Q: The target is a nuclear transport factor 2 family protein from Thermoleophilia, or one domain of it: MGAHLDHIRSYYEALNTGDADLVASHFTDDATHFYTRLGPHRGREIADNAKWGVEVADGQWWMEHGIESGDEAVIEWTMTWRDPKSGEKRLNRGTEWFRLDADGKITEIRAYHHGDPKNPQGDLIGFDHEDRGYTMMKDWKPPR

The starting design is a 63-residue minibinder: DDDFSDDELREALAIIYVYIREYMSQRDLRELRSAYNRGDMDRLRRLVRRILRKYERYLRRFR

A model of the two together, with the target as the first chain:
């Protein structure tokens, strides 16, 4: 795993702490996080949004796999959270592309979420996630 | 209409986070997140009530 993937793994670990200052230390002040389902978050907003999700929905992110080349990286992630209406555990899979600057700080994140309501987790059809070592719902131990 | 208990406020914030924020204007989202992160509870309760009312039609989509 290269230096960019090490930094990105640290970023994912920071997300899970709910410590917005620690999260924000991983990206530039003007970094932008783009989404498929909502408008972008810029700078500190990235960290504040993550803290909100951790604190109210037991949000947790898992970095599954990644590759890097030059100033870019792409990863596969899993997110888990608790549905606020039913209390049921939820899981979603996706990918994120990262750009990093010469100092190794994240400057851009492009998040791609699966949008098919008939496949809300975004599991790959015909892919054995568990056998391939991906995070499964049973691996998640939410604090409540 | 009554003030939210702490538990009700937390549940409302979770509903907004999970189900509503993708439909919110950036202005509304930033206002709410700012009140949340500053711990301005009176303002936060007022904003949560306003947002749940303004975006009420999206609450029915996840039933």

Where do they meet?

A: The binder's first two helices lie against a helical stretch of the target, from Glu45 to Val56, and against loops around Gly39 and Pro84. Its third helix reaches target Lys85. All structures and binding changes described here are computed, not measured.

Q: What does Y17W do?

A: Binder Tyr17 rests against target Trp52 and Gly53. The mutant performs about the same in silico, so the parent sequence, meaning the best design so far, stays. The tryptophan keeps both contacts, reaches target Trp61 and Met79, and hydrogen-bonds to Asn49. There seems to be room for a larger ring, but no clear reward.

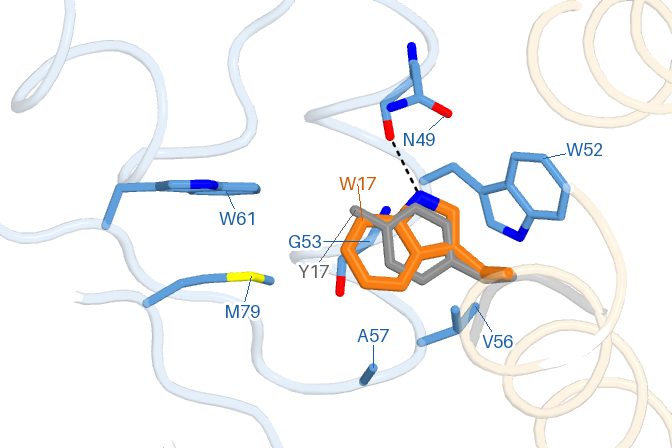
Y17W near target Asn49, Trp52, Trp61 and Met79, with the old side chain gray, the new one orange and target residues blue. Here and below, any dashes link polar atoms that lie close in one sampled model; the text counts only contacts that most of the models share.

Q: And Y36S?

A: Binder Tyr36 lies against target Trp52, Glu55 and Val56, and hydrogen-bonds to Glu55. The substitution is expected to reduce affinity and is dropped. Serine makes no lasting contact with the target. It keeps a hydroxyl, but is probably too short to reach the carboxylate or cover the nonpolar surface beside it.

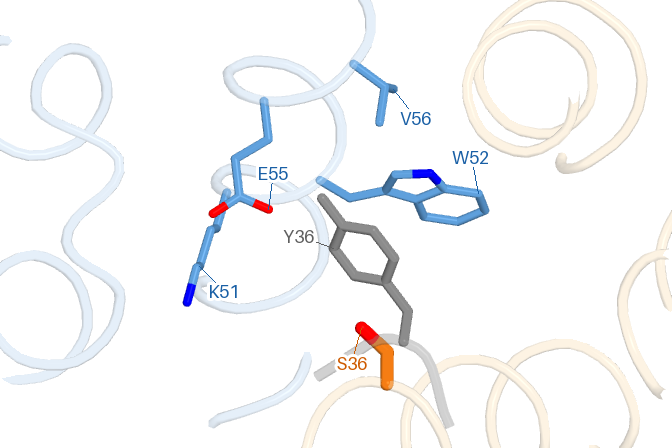
Y36S beside target Lys51, Trp52, Glu55 and Val56.

Q: What about E11Y+R33I+F62I?

A: Binder Glu11 grazes target Pro84, Arg33 forms a salt bridge with target Glu45 and touches Asp48 and Asn49, and Phe62 leans on target Lys85. This mutant outperforms the parent sequence in silico and replaces it. Tyr11 now sits against Pro84, Ile33 meets target Asp48 and Trp52, and the Ile62 backbone hydrogen-bonds to Lys85. Added nonpolar contact may outweigh the lost salt bridge, though no single substitution can be credited.

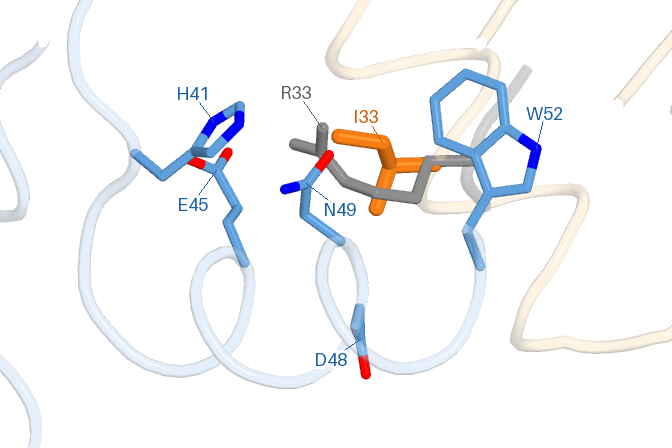
R33I among target Glu45, Asp48, Asn49 and Trp52.

Q: How does A14F+Y17H+R21Y fare?

A: Binder Ala14 sits between target Val56 and Pro84. Tyr17 touches target Trp52, Gly53 and Val56, and Arg21 also meets Trp52. A large reduction in affinity is expected, so the parent sequence stands. The mutant cannot be reliably placed on the target, leaving its contacts unknown. Phenylalanine may be too bulky for the alanine's space, but the other substitutions could also be responsible.

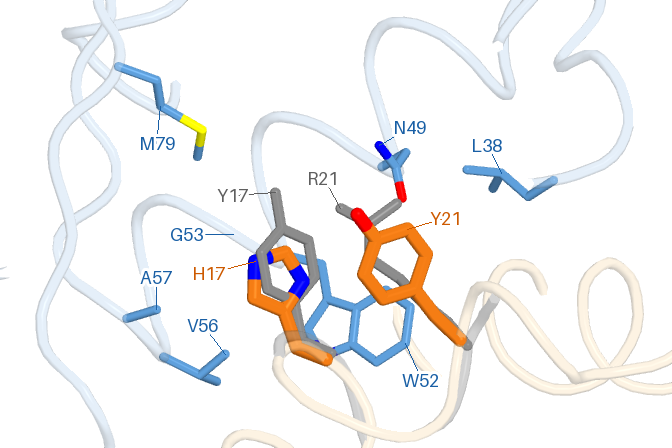
Y17H and R21Y overlaid on the parent pose, near target Leu38, Trp52 and Gly53.

Q: What happens with A14L+I16A+R30L?

A: Binder Ala14 contacts target Val56 and Pro84, Ile16 lies on target Trp52, and Arg30 pairs with target Glu45 while sitting near the like-charged Arg42. In silico the mutant underperforms by a wide margin and is discarded. No dependable binding arrangement emerges. Crowding at position 14, less cover for Trp52 and the missing salt bridge are all plausible causes.

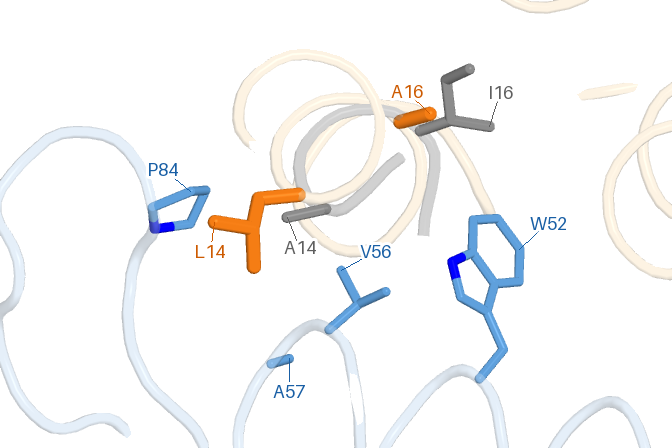
A14L and I16A with target Trp52, Val56, Ala57 and Pro84.

Q: And E22P?

A: Binder Glu22 forms a salt bridge with target Arg37. Predicted affinity is essentially unchanged, and glutamate stays. Proline only brushes target Arg37 and Leu38. The charge pair apparently adds little, and this spot seems to tolerate a residue that often disrupts helices.

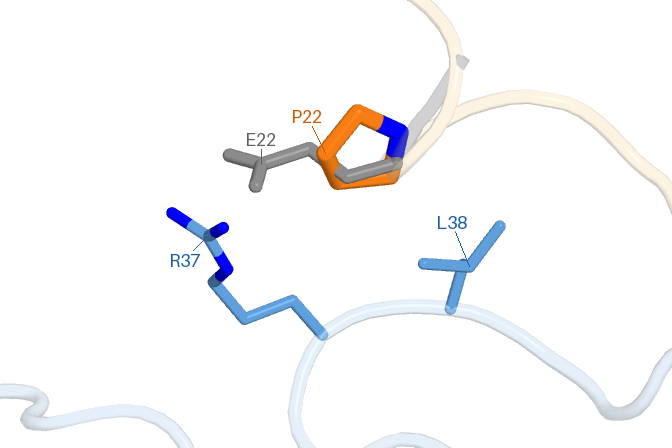
E22P next to target Arg37 and Leu38.

Q: What does N37G do?

A: Asn37, in the binder's second helix, rests against target Asp48. The substitution is expected to enhance affinity and joins the parent sequence. Glycine hardly reaches Asp48, but binder Arg10, Arg21 and Ile33 gain contacts with target Val56, Leu38 and Glu45, respectively. Removing the side chain may let the helices settle more closely onto the target.

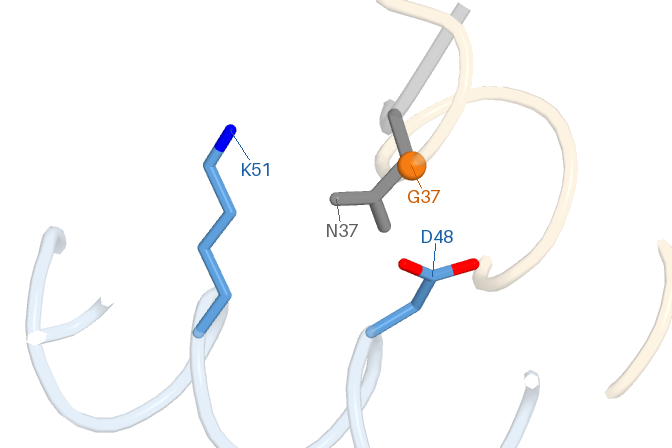
N37G facing target Asp48 and Lys51.

Q: How about E22G?

A: Binder Glu22 still touches target Arg37. The mutant comes out level in silico and is not kept. Glycine makes only glancing contact with target Arg37 and Leu38, while binder Tyr17 picks up target Met79 and Tyr36 leans onto target Glu55. As with proline, the glutamate looks dispensable.

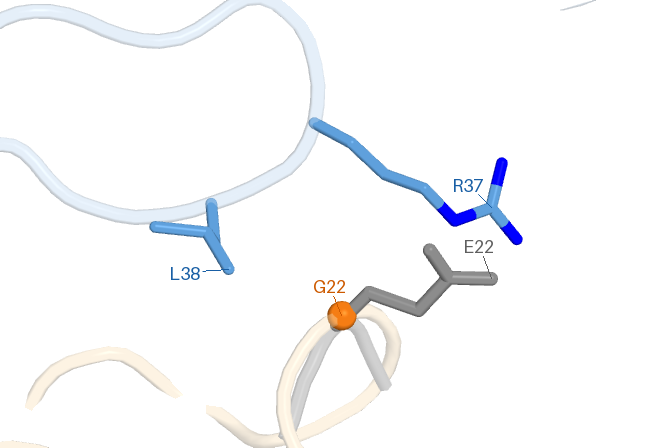
E22G alongside target Arg37 and Leu38.

Q: What comes of R10E+L13S+I15V?

A: Binder Arg10 hydrogen-bonds to the backbone of target Glu55 and touches Val56. The Leu13 backbone hydrogen-bonds to target Trp52, and Ile15 lies on target Pro84. The mutant underperforms in silico and is set aside. Val15 keeps its contact, but Glu10 and Ser13 scarcely reach the target, and Arg21 loses target Leu38. A negative charge near Glu55 may be unfavorable, and serine supports a helix less well than leucine, but these effects cannot be separated.

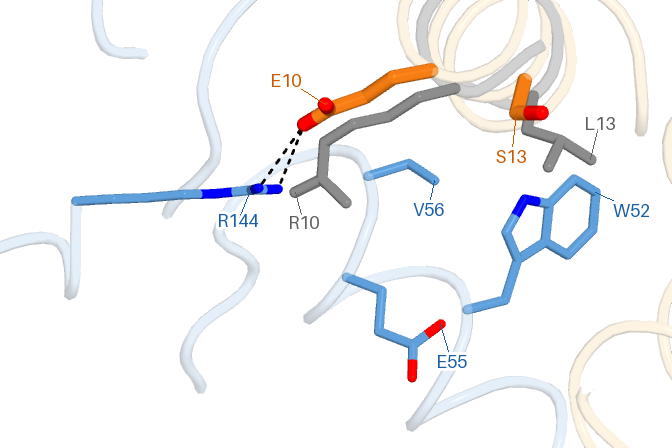
R10E and L13S near target Trp52, Glu55 and Val56.

Q: And R10H by itself?

A: This replaces the same arginine, which meets target Glu55 and Val56. No appreciable change in affinity is expected, so Arg10 remains. Histidine keeps the Val56 contact without the hydrogen bond, suggesting that losing that bond alone does not explain the previous mutant.

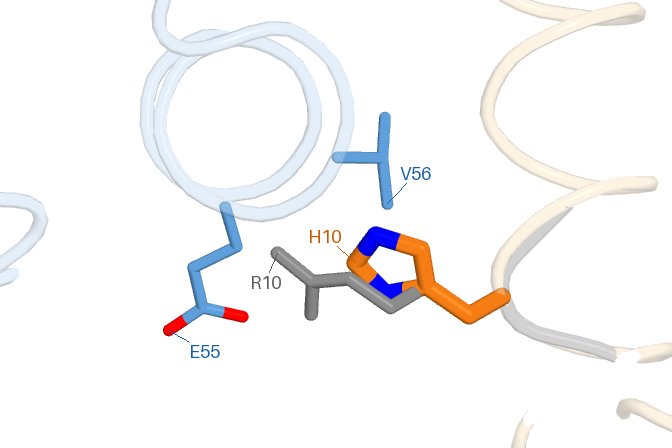
R10H beside target Glu55 and Val56.

Q: What about A14L+Y17H+L32K?

A: Binder Ala14 touches target Val56 and Pro84, Tyr17 touches target Trp52 and Gly53, and Leu32 also lies on Trp52. The combination is expected to reduce affinity sharply and is rejected. Its modelled placement is too uncertain to give contacts. Lysine would bring a charge to a nonpolar patch, and histidine offers a smaller, more polar ring. Each mutant with such a steep drop so far enlarges Ala14, which suggests crowding, though always alongside other substitutions.

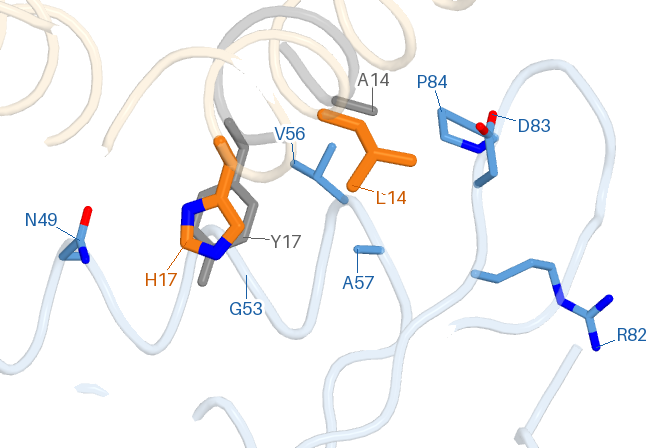
Y17H and A14L among target Gly53, Val56, Ala57 and Pro84.

Q: How does L32Y compare?

A: Binder Leu32 is one of several side chains around target Trp52. The mutant underperforms the parent sequence in silico, so leucine stays. Tyrosine still touches Trp52, but binder Arg21 and Leu29 lose their contacts with it, and Ile62 loses its hydrogen bond to target Lys85. The larger ring probably displaces its neighbors, and new contacts with target Leu38 and Glu55 do not appear to compensate.

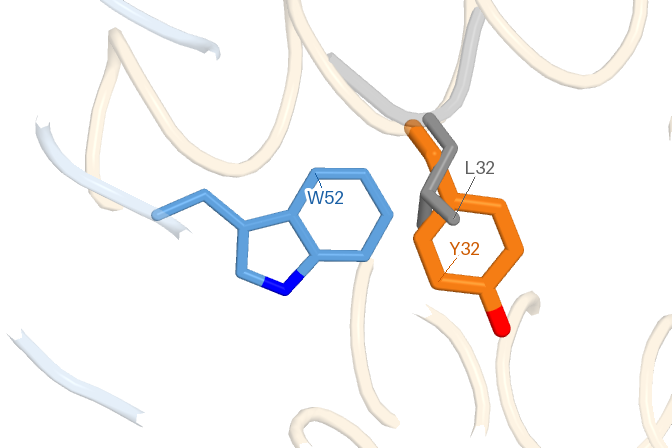
L32Y against target Trp52.

Q: And F4M+I62F+R63Q?

A: Binder Phe4 has no stable target contact, while Ile62 and Arg63 hydrogen-bond to target Lys85 through their backbones. In silico this is roughly a tie, and the parent sequence is retained. Met4 stays unengaged, Phe62 keeps the backbone bond, and Gln63 only skims Lys85. Since phenylalanine returns without evident cost, F62I may have mattered little earlier, though the accompanying substitutions leave that uncertain.

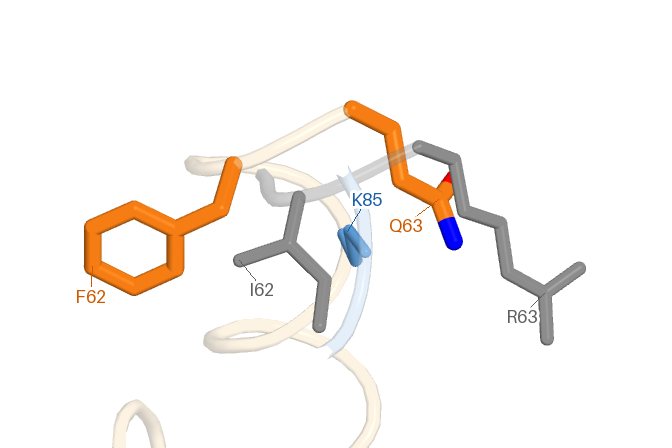
I62F and R63Q near target Lys85.

Q: What does I33T do?

A: Binder Ile33 now contacts target Glu45, Asp48, Asn49 and Trp52. Expected affinity holds about steady, and isoleucine is kept. Threonine retains only Asp48 and Asn49. Binder Leu29 also loses contact with Trp52 while Leu13 gains it, perhaps in compensation. Position 33 does not seem to require a strictly nonpolar residue.

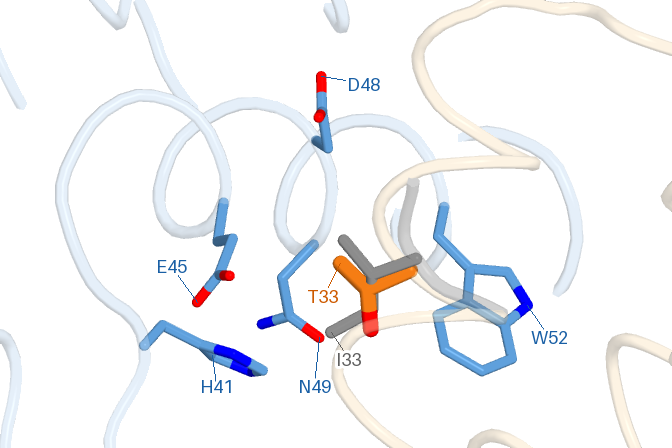
I33T with target Glu45, Asp48, Asn49 and Trp52.

Q: What about Y19S?

A: Binder Tyr19 lies against target Asp83 and Pro84 and hydrogen-bonds to Asp83. The mutant performs much like the parent sequence in silico and is not adopted. Serine makes no persistent contact, and nothing is gained elsewhere. The contacts do not explain why this loss is tolerated.

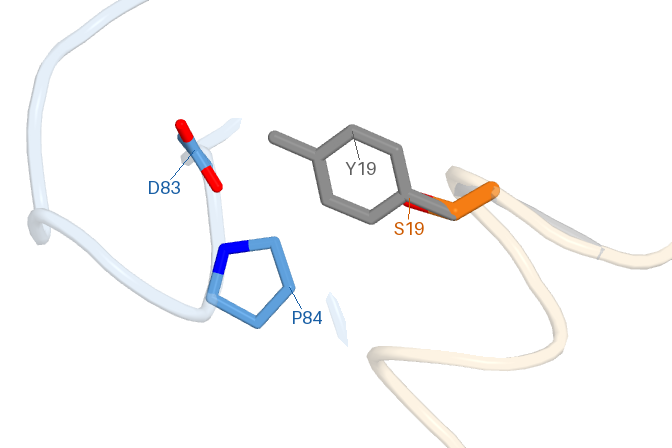
Y19S beside target Asp83 and Pro84.

Q: And Y11Q?

A: Binder Tyr11 rests on target Pro84. The substitution leaves predicted affinity about where it is, so tyrosine stays. Glutamine also lies against Pro84 and hydrogen-bonds to its backbone, while binder Leu13 gains contact with target Trp52. Reaching the proline may matter more than having an aromatic ring.

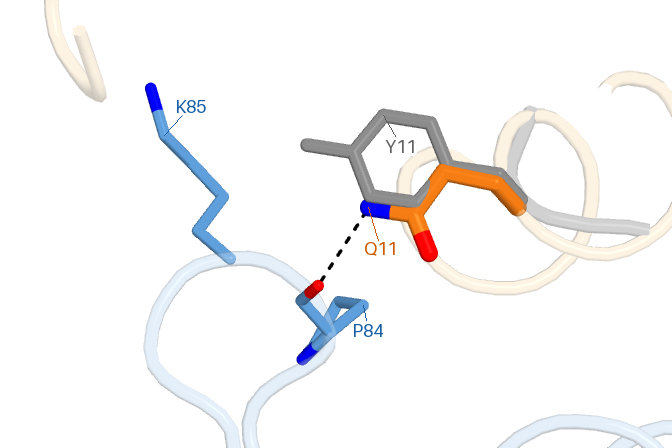
Y11Q near target Pro84 and Lys85.

Q: Which design comes out best overall?

A: The one carrying E11Y+R33I+N37G+F62I, which far outperforms the starting design in silico and has a confidently predicted interface: DDDFSDDELRYALAIIYVYIREYMSQRDLRELISAYGRGDMDRLRRLVRRILRKYERYLRRIR

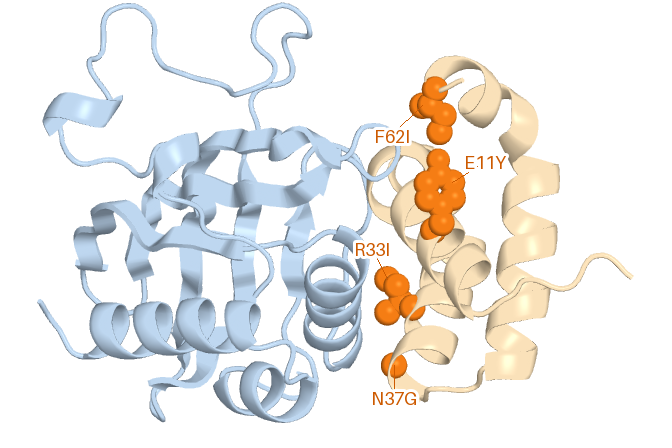
The final complex, with the target pale blue, the binder pale orange and side chains that differ from the start as orange spheres.

Q: What does this target want from a binder?

A: The predictions favor a close, largely nonpolar fit around target Trp52, supplied by binder Ile16, Tyr17, Arg21, Leu29, Leu32, Ile33 and Tyr36. They prefer tyrosine to serine at 36, where it reaches target Glu55, and leucine to tyrosine at 32. Position 17 accepts tyrosine or tryptophan, 33 accepts isoleucine or threonine, and glycine is favored over asparagine at 37.

A second patch forms around target Pro84, from binder Ala14, Ile15, Val18 and either tyrosine or glutamine at 11. Binder positions 19 and 22 look permissive, and 10 takes arginine or histidine.

On evidence from combined substitutions only, the predictions argue against enlarging Ala14. They also suggest caution with an acid at 10, serine at 13, alanine at 16, histidine at 17, tyrosine at 21, leucine at 30 and lysine at 32.